A tryptophan on one of the target's helices was the landmark of this site, with arginines close by and a loop carrying phenylalanine and valine alongside. The target was an RRM domain-containing protein from the fungal family Chaetomiaceae, possibly just one domain of it, and the binder was an 83-residue helical minibinder. Every structure here, and every gain, loss or neutral effect, was estimated by computation and not measured.

Target sequence: MADPYARARRDYPTPDEIARRVAAGVSPNYRGDYTLQRNRPANIPPEHNCSVWITNLPPGVNHNQLLGAIRETGRVWACVITPPSGRYTSAAAKVTFFTPAAAQTMLARCNEPGQPGLVVGNHRAAVRPDRNPVAEARDPEDHTRVLSIRGPKDLVNEAYLANYFSRAFVYEIDEIIWLVEGEAINVLEWRFGSYRCQAQWAWRNIQEDAYLQQRGVVITFQRDPCDISR

Starting binder: KREFLELFKKMFREIMKNFDGTFDDEELDDIQKKFQKIRRMLDDDDGDRKKIIDQLQKYLGKFDLEGDPFFQELFERLKKFAQ

The two are predicted to dock like this:
């Protein structure tokens, strides 16, 4: 039976548009720019897909609740939550891991007999491979959605950093943890909802910011709590 | 003004959601620079919201989203705030 919270169906394009999409090798429902080579379906075998589609999530679920339920699986590359729409009362999410092994671990946890599944709040989520596959990330192994930020307390605090990041990119927060609140120096652990275009850009923006570097702000990737313990 | 920024952020979030994992480093850098440029135009309150709308429309064309009903609705709301 079709999952009612699969990717929302959009109005079908005109017959001419369908023909162009099929000629480019994409589905009739594809809404991206199919003239770009990277947007055409990659030949990504299912065993190489890093992305899962999660349904039957609490309707008000946030990144902290969802990512807090994912443990001993793998680093999360991206996490996108889709709120309920129409007559549906549950949320859904696309979660992409850095590796296909992590995605397979999540799928096995949720689909094999005797496994604990994924429970978020009072909901037992359904997890399946995402229909739009994502190949393994080429990012370094030590990159994660979790950053340690250390520096002068007038810069390393929630208010300053939230404004700083919001001027540079769009992001979601899992959790911000105050590791040190000192007289002159603070240390925050900033857990973004995603690595891709969030922690990734936070790290780059601070590393390339001459003022913050001069003021002694240090930013380093930390372990993703979703990852396998070592 | 605040609502305009939130619609702008929503639009960029939907763009990123539809192209998860397909961008290379140069494309990501371009996307971030365009976001920063538009954000600065909004912060400076220069009043050229029509220029911002034109830039967004051109940018949506890169991702074949101009005809998408969800993006059309968001775009029409942004145009109303630009009036």
């Amino acid at each position: 039976m079709a999952d009612p919270y699969a990717r929302a169906r959009r109005d079908y394009p005109t017959p001419d548009e369908i023909a162009r999409r099929v000629a480019a090798g994409v589905s009739p429902n594809y809404r991206g720019d199919y003239t770009l080579q990277r947007n055409r379906p990659a030949n990504i075998p299912p065993e190489h897909n890093c992305s899962v589609w999660i349904t039957n999530l609490p309707p008000g679920v946030n990144h902290n609740q969802l990512l807090g339920a994912i443990r001993e699986t793998g680093r999360v590359w991206a996490c996108v939550i889709t709120p309920p729409s129409g007559r549906y009362t549950s949320a859904a999410a696309k979660v992409t891991f850095f590796t296909p092994a992590a995605a397979q671990t999540m799928l096995a946890r949720c689909n094999e007999p005797g496994q604990p599944g994924l429970v978020v709040g009072n909901h037992r989520a359904a997890v399946r491979p995402d229909r739009n596959p994502v190949a393994e990330a080429r990012d370094p192994e030590d990159h994660t959605r979790v950053l340690s930020i250390r520096g002068p307390k007038d810069l390393v605090n929630e208010a300053y950093l939230a404004n700083y990041f919001s001027r540079a990119f769009v992001y979601e927060i899992d959790e911000i943890i105050w590791l040190v609140e000192g007289e002159a120096i603070n240390v925050l652990e900033w857990r973004f909802g995603s690595y891709r275009c969030q922690a990734q850009w936070a790290w780059r923006n601070i590393q390339e910011d001459a003022y913050l570097q001069q003021r002694g702000v240090v930013i380093t990737f930390q372990r993703d709590p979703c990852d396998i313990s070592r | 003004k605040r609502e305009f920024l939130e619609l702008f952020k929503k639009m960029f979030r939907e763009i990123m959601k539809n192209f998860d994992g397909t961008f290379d480093d140069e494309e990501l850098d371009d996307i971030q620079k365009k976001f920063q440029k538009i954000r600065r135009m909004l912060d400076d309150d220069d009043g050229d919201r029509k220029k911002i709308i034109d830039q967004l429309q051109k940018y949506l064309g890169k991702f074949d989203l101009e005809g998408d009903p969800f993006f059309q609705e968001l775009f029409e709301r942004l145009k109303k705030f630009a009036q």

That tryptophan, target W201, lay against L28 and Q32 of the binder's second helix, while the first helix reached toward target V170, E172 and V80. Each mutant was built on the best design so far, the incumbent, and compared with it. All substitutions were in the binder.

The first mutant was D43E, in helix 2, where the aspartate formed a salt bridge with target R167. It was predicted to weaken binding, and the complex could no longer be modelled with confidence. Glutamate keeps the charge but adds a methylene, so the pairing may have depended on the shorter reach of aspartate.

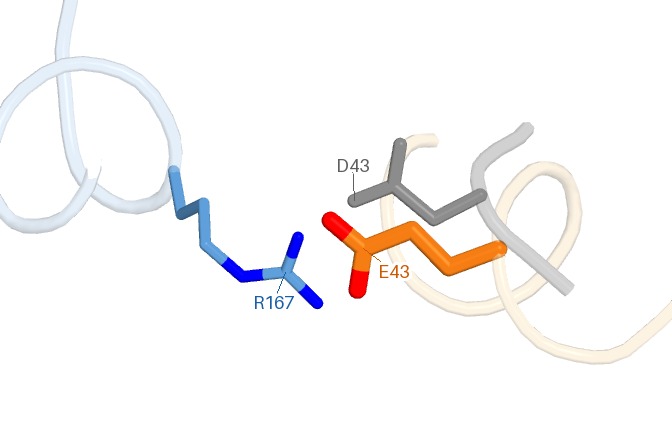
D43E beside target R167, with the old side chain in gray, the new one in orange and target residues in blue. Here and below, any dashes link polar atoms that lie close in one sampled model; a bond that most other predictions lack is treated as absent in the text.

Next, D64E was paired with P69L. D64, in a loop, only grazed target D33, and P69, in helix 4, brushed target D11 and R31. The pair was expected to hurt, and no reliable placement emerged. Such faint contacts did not explain the loss. Removing a proline can alter the local backbone, but neither substitution was tested alone.

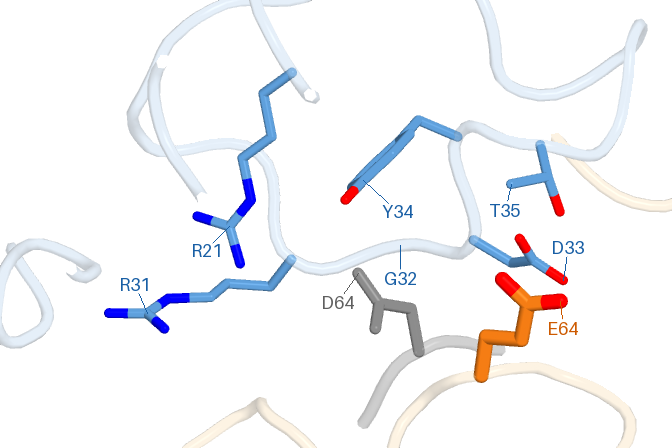
D64E with target R21, R31 and the stretch from G32 to T35.

Q36L replaced a helix 2 glutamine that rested on target A168 and hydrogen-bonded to target N205. Weaker binding was predicted, with the binder's position left uncertain. Leucine cannot make that hydrogen bond, and a purely nonpolar side chain may have suited this partly polar spot poorly.

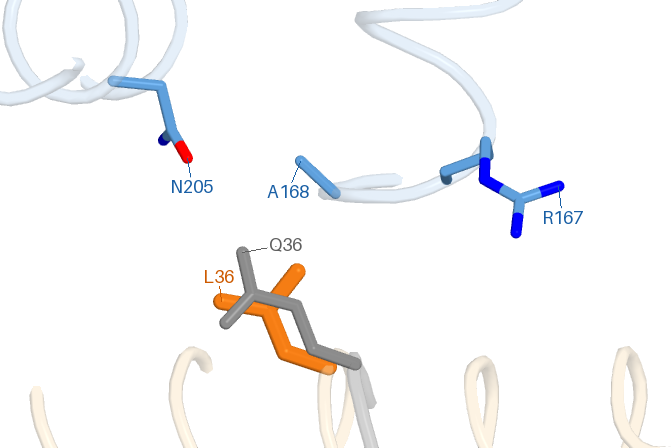
Q36L among target R167, A168 and N205.

T22K and Q32K came together. T22, in helix 1, had marginal contact with target R38 and N39, whereas Q32 lay on target W201 and hydrogen-bonded to target R204 and N205. This mutant was expected to hurt and gave no trustworthy complex. Q32K was the likelier cause, since it put a positive charge beside an arginine, though the pair alone could not establish that.

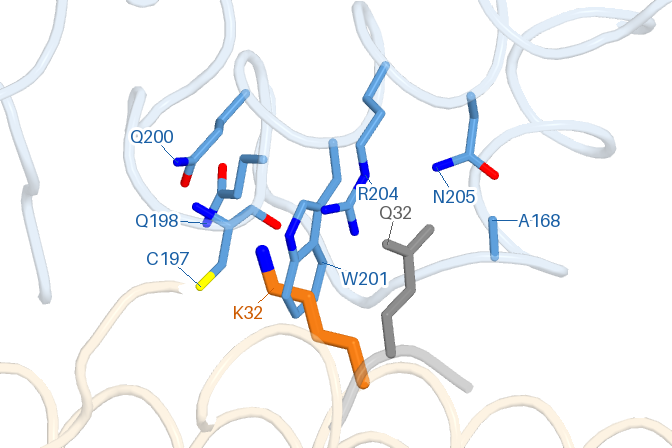
Q32K with nearby target residues, including W201, R204 and N205.

In helix 1, R13F exchanged an arginine that lay against target V170 and formed a salt bridge with target E172. The substitution was predicted to weaken binding, and the binder found no well-defined position. Phenylalanine could in principle cover a valine, but it had no charge to offer the glutamate.

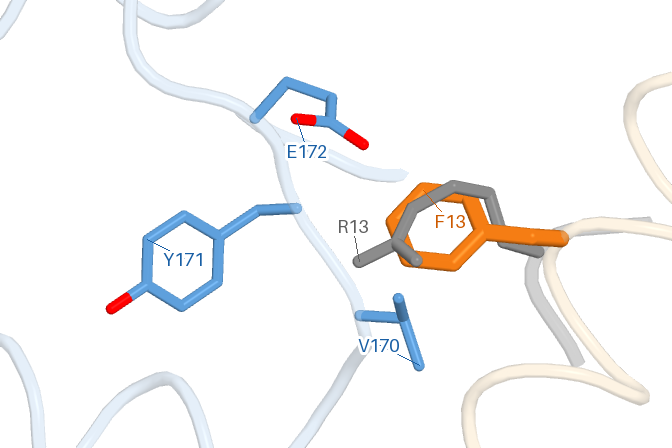
R13F next to target V170, Y171 and E172.

Another mutant combined E27D, at a helix 2 glutamate paired with target R38, and L65Q, at a loop leucine that skimmed target R31. Predicted binding stayed about the same. D27 had no consistent partner, Q65 settled against target N29, and the binder shifted. Binder F8 gained contact with target V170 and binder Q32 bonded to the backbone of target A168, while binder L28 left target R196 and binder F35 left target F169 and V170. The gains and losses may have cancelled, and the starting design remained the incumbent.

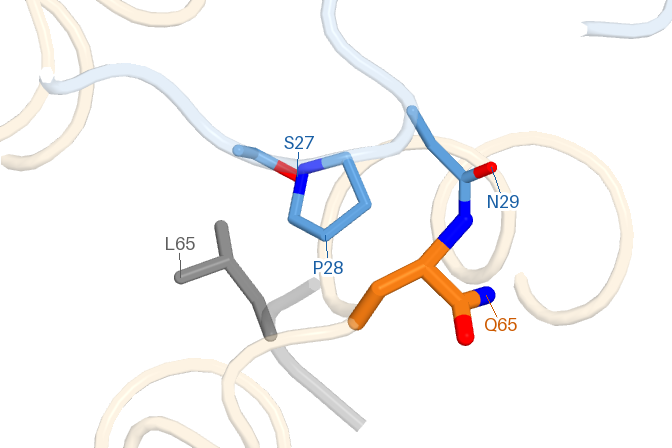
L65Q near target S27, P28 and N29.

R13H returned to the arginine that touched target V170 and paired with target E172. It was expected to hurt, and no dependable binding geometry was found. Histidine is shorter and mostly uncharged at neutral pH. Taken with R13F, this suggested that the position needed a long, positive side chain.

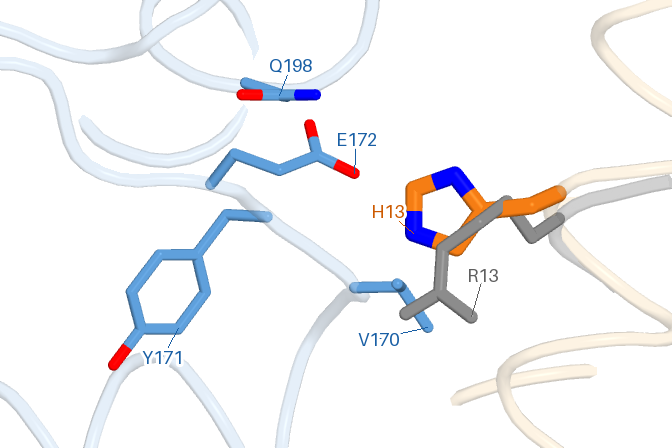
R13H with target V170, Y171, E172 and Q198.

Q32A trimmed to a methyl group the glutamine that contacted target W201, R204 and N205. The prediction was weaker binding, again without a credible model of the complex. This substitution isolated position 32. Neither alanine nor lysine has glutamine's amide, so the likely requirement was a neutral side chain able both to cover the tryptophan and to accept a hydrogen bond.

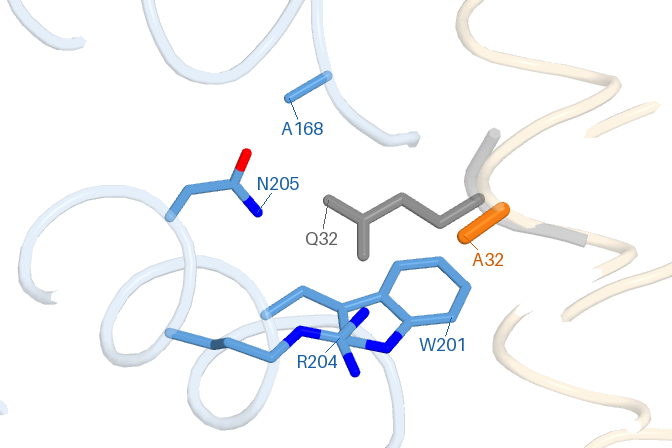
Q32A facing target A168, W201, R204 and N205.

F19Q was tried with K62Y. F19, in helix 1, sat against target G32 and N39, and K62, in helix 3, had no lasting contact with the target. Together they were expected to hurt, and the binder could not be placed reliably. Losing the aromatic ring may have cost packing at the interface or within the binder, but a contribution from K62Y could not be excluded.

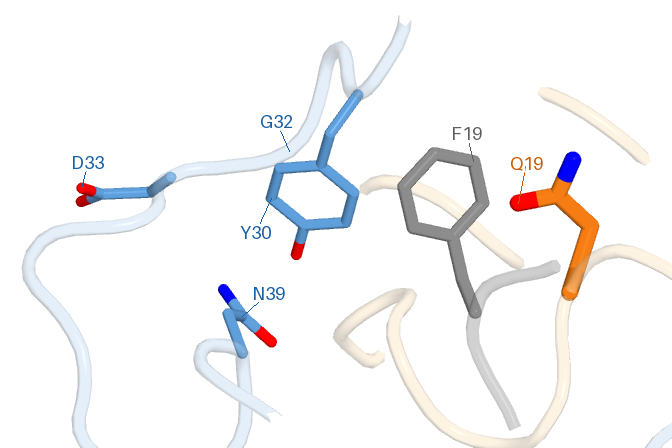
F19Q near target Y30, G32, D33 and N39.

K17N and D20Y both fell in helix 1, where K17 leaned on target V80 and D20 formed a salt bridge with target K94. This mutant was predicted to strengthen binding greatly and became the incumbent. The binder shifted, and N17 kept the contact with target V80. Y20 packed against target W77, A78 and R196, hydrogen-bonded to target T96, and bonded through the backbone to target R196. A broad ring on this largely nonpolar strand surface plausibly outweighed an exposed salt bridge, although the two substitutions were never separated.

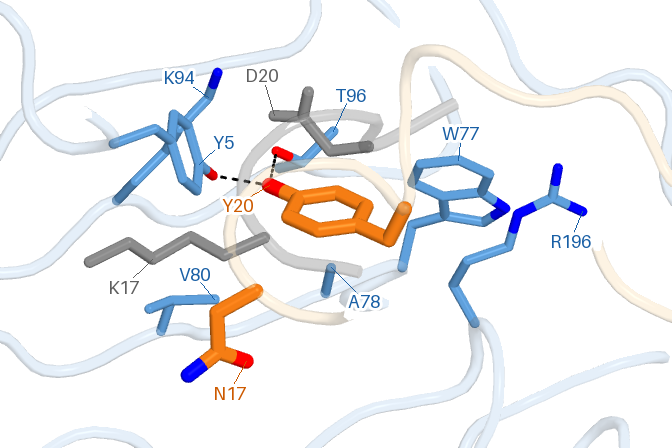
D20Y and K17N with target residues including W77, A78, V80, K94, T96 and R196.

On that background, Q36F replaced the glutamine that still touched target A168 and bonded to target N205. Binding was predicted to weaken sharply. F36 lay against target R167 and A168, the binder moved, and binder D64 picked up contact with target L36. Like leucine earlier, phenylalanine offered no side-chain hydrogen bond, which suggested that extra nonpolar bulk was a poor replacement for the slender, polar glutamine.

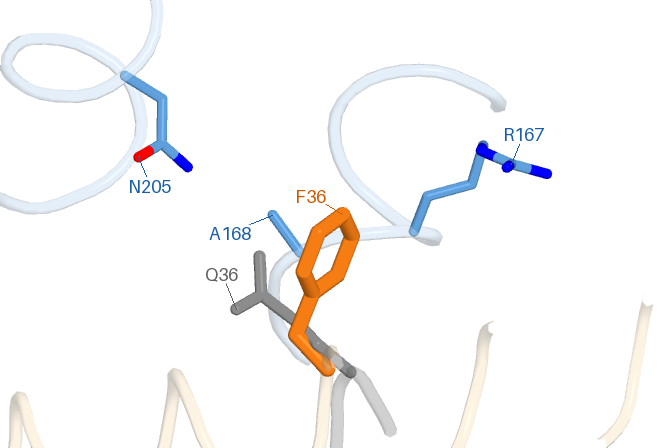
Q36F beside target R167, A168 and N205.

K9Q and G21S followed, both in helix 1. In the incumbent, K9 made only glancing contact with target V170, as did G21 with target W77. The pair was expected to help and was carried forward. Q9 stayed peripheral, near target S166 and V170, while S21 nestled against target W77 and V134 and made a backbone hydrogen bond with target N39. Binder R13 gained a bond to the backbone of target Y171 and binder M16 reached target V170, though binder Y20 lost its bond to target T96. Serine may have filled a small gap left by glycine, but the credit belonged to the pair.

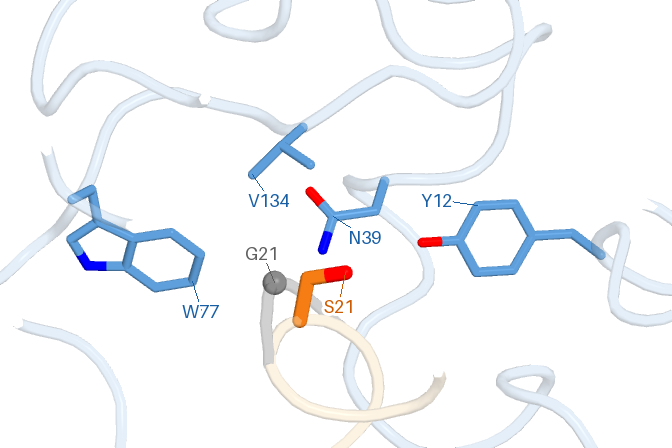
G21S among target Y12, N39, W77 and V134.

T22K was then made alone, at a threonine that now rested on target G32. It was expected to make little difference and was not kept. K22 lay along target R38 and N39 and bonded to the backbone of target N39 and R40. As the binder shifted, its F12 met target W201, its F19 met target N39, and its Y20 regained the bond to target T96. However, the new contacts of binder R13 and M16 disappeared, along with one between binder N18 and target R10. This looked like an even trade. It also added suspicion to Q32K in the earlier pair, though the background had changed.

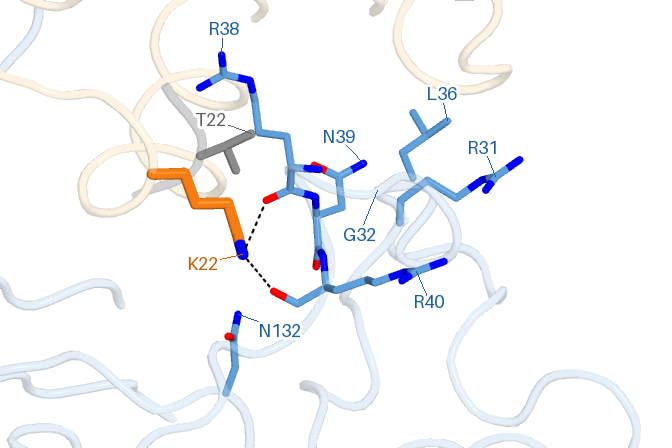
T22K with target residues including G32, R38, N39 and R40.

S21M was combined with L28Y. S21 touched target W77 and V134 and bonded to target N39, while L28 sat on target C197 and W201. A large loss of binding was predicted. M21 retained only target V134. Y28 kept target W201 but left C197, packing instead on target R196 and Q200 and hydrogen-bonding to the latter. The binder shifted, bringing its F35 against target R167, its D64 near the like-charged target D33, and its N18 away from target R10. Either larger side chain could have pushed the helices out of a snug fit.

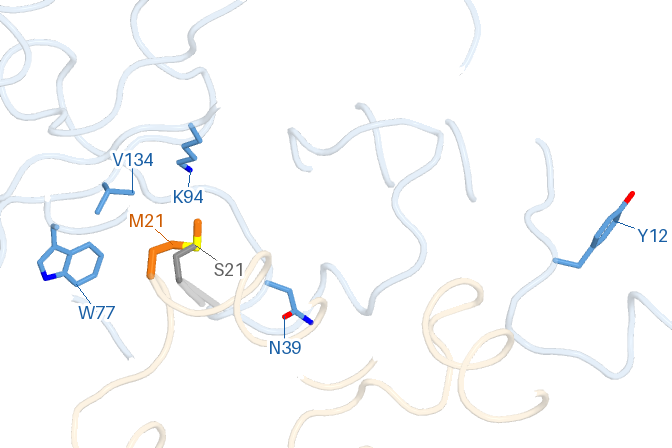
S21M near target Y12, N39, W77, K94 and V134.

F63L altered a helix 3 phenylalanine that lightly brushed target N29 and Y30. It was predicted to strengthen binding, and it became the incumbent. L63 had no stable contact with the target. The binder shifted, losing the contact of its N18 with target R10 and the backbone bond of its S21 to target N39, while its D25 no longer sat near the like-charged target D139. Relief of that repulsion, or repacking within the binder, may have helped, but the contacts gave no clear explanation.

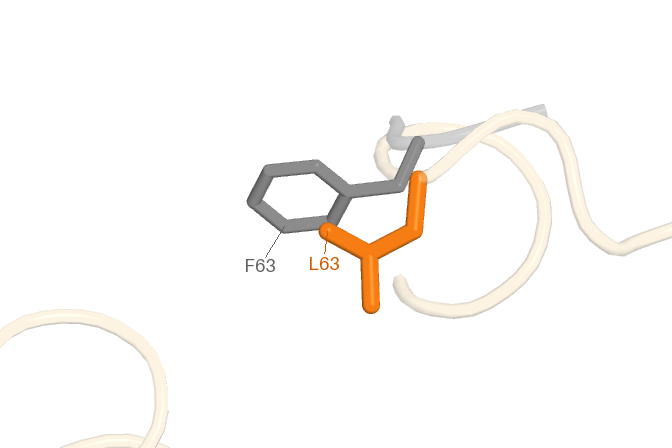
F63L, with no target residue close enough to be drawn.

That mutant was the best overall. It carried K9Q, K17N, D20Y, G21S and F63L, had a confidently modelled interface, and was predicted to bind far more strongly than the starting design.

Final binder: KREFLELFQKMFREIMNNFYSTFDDEELDDIQKKFQKIRRMLDDDDGDRKKIIDQLQKYLGKLDLEGDPFFQELFERLKKFAQ

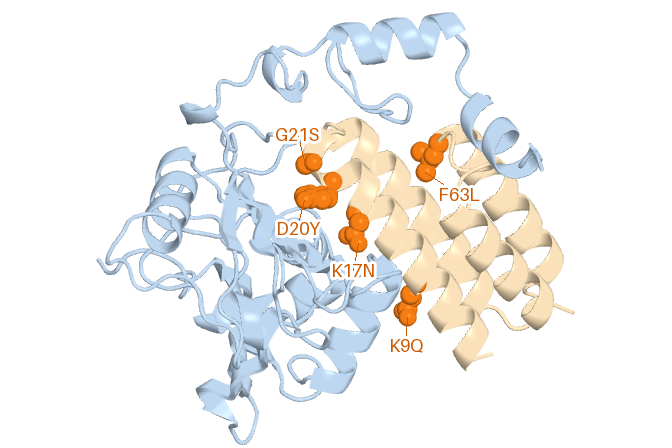
The whole final complex, with the target in pale blue, the binder in pale orange and the side chains that differ from the start as orange spheres.

For this target, the predictions favored a nonpolar center on the binder's first two helices, edged by well-placed polar groups. Binder M16 and L28 covered target C197 and W201, and binder F35 covered target A168 to V170. An aromatic residue at binder position 20 suited target W77, A78, V80 and R196, with a small serine at 21 against target W77 and V134, although each arrived with a second substitution. Around that center, the predictions favored arginine at 13 for target E172, glutamine at 32 for target W201 and R204, glutamine at 36 beside target A168, and aspartate at 43 for target R167. Binder D25, D29 and D64 also paired with target R196, R204 and R31, respectively, though none was tested alone.

The predictions argued against rings at 13, alanine and probably lysine at 32, large nonpolar side chains at 36, lengthening the acid at 43, and enlarging 21 and 28 together. Positions 22, 27 and 65 appeared more tolerant, and F63L suggested that a residue at the fringe of the interface could still affect predicted binding.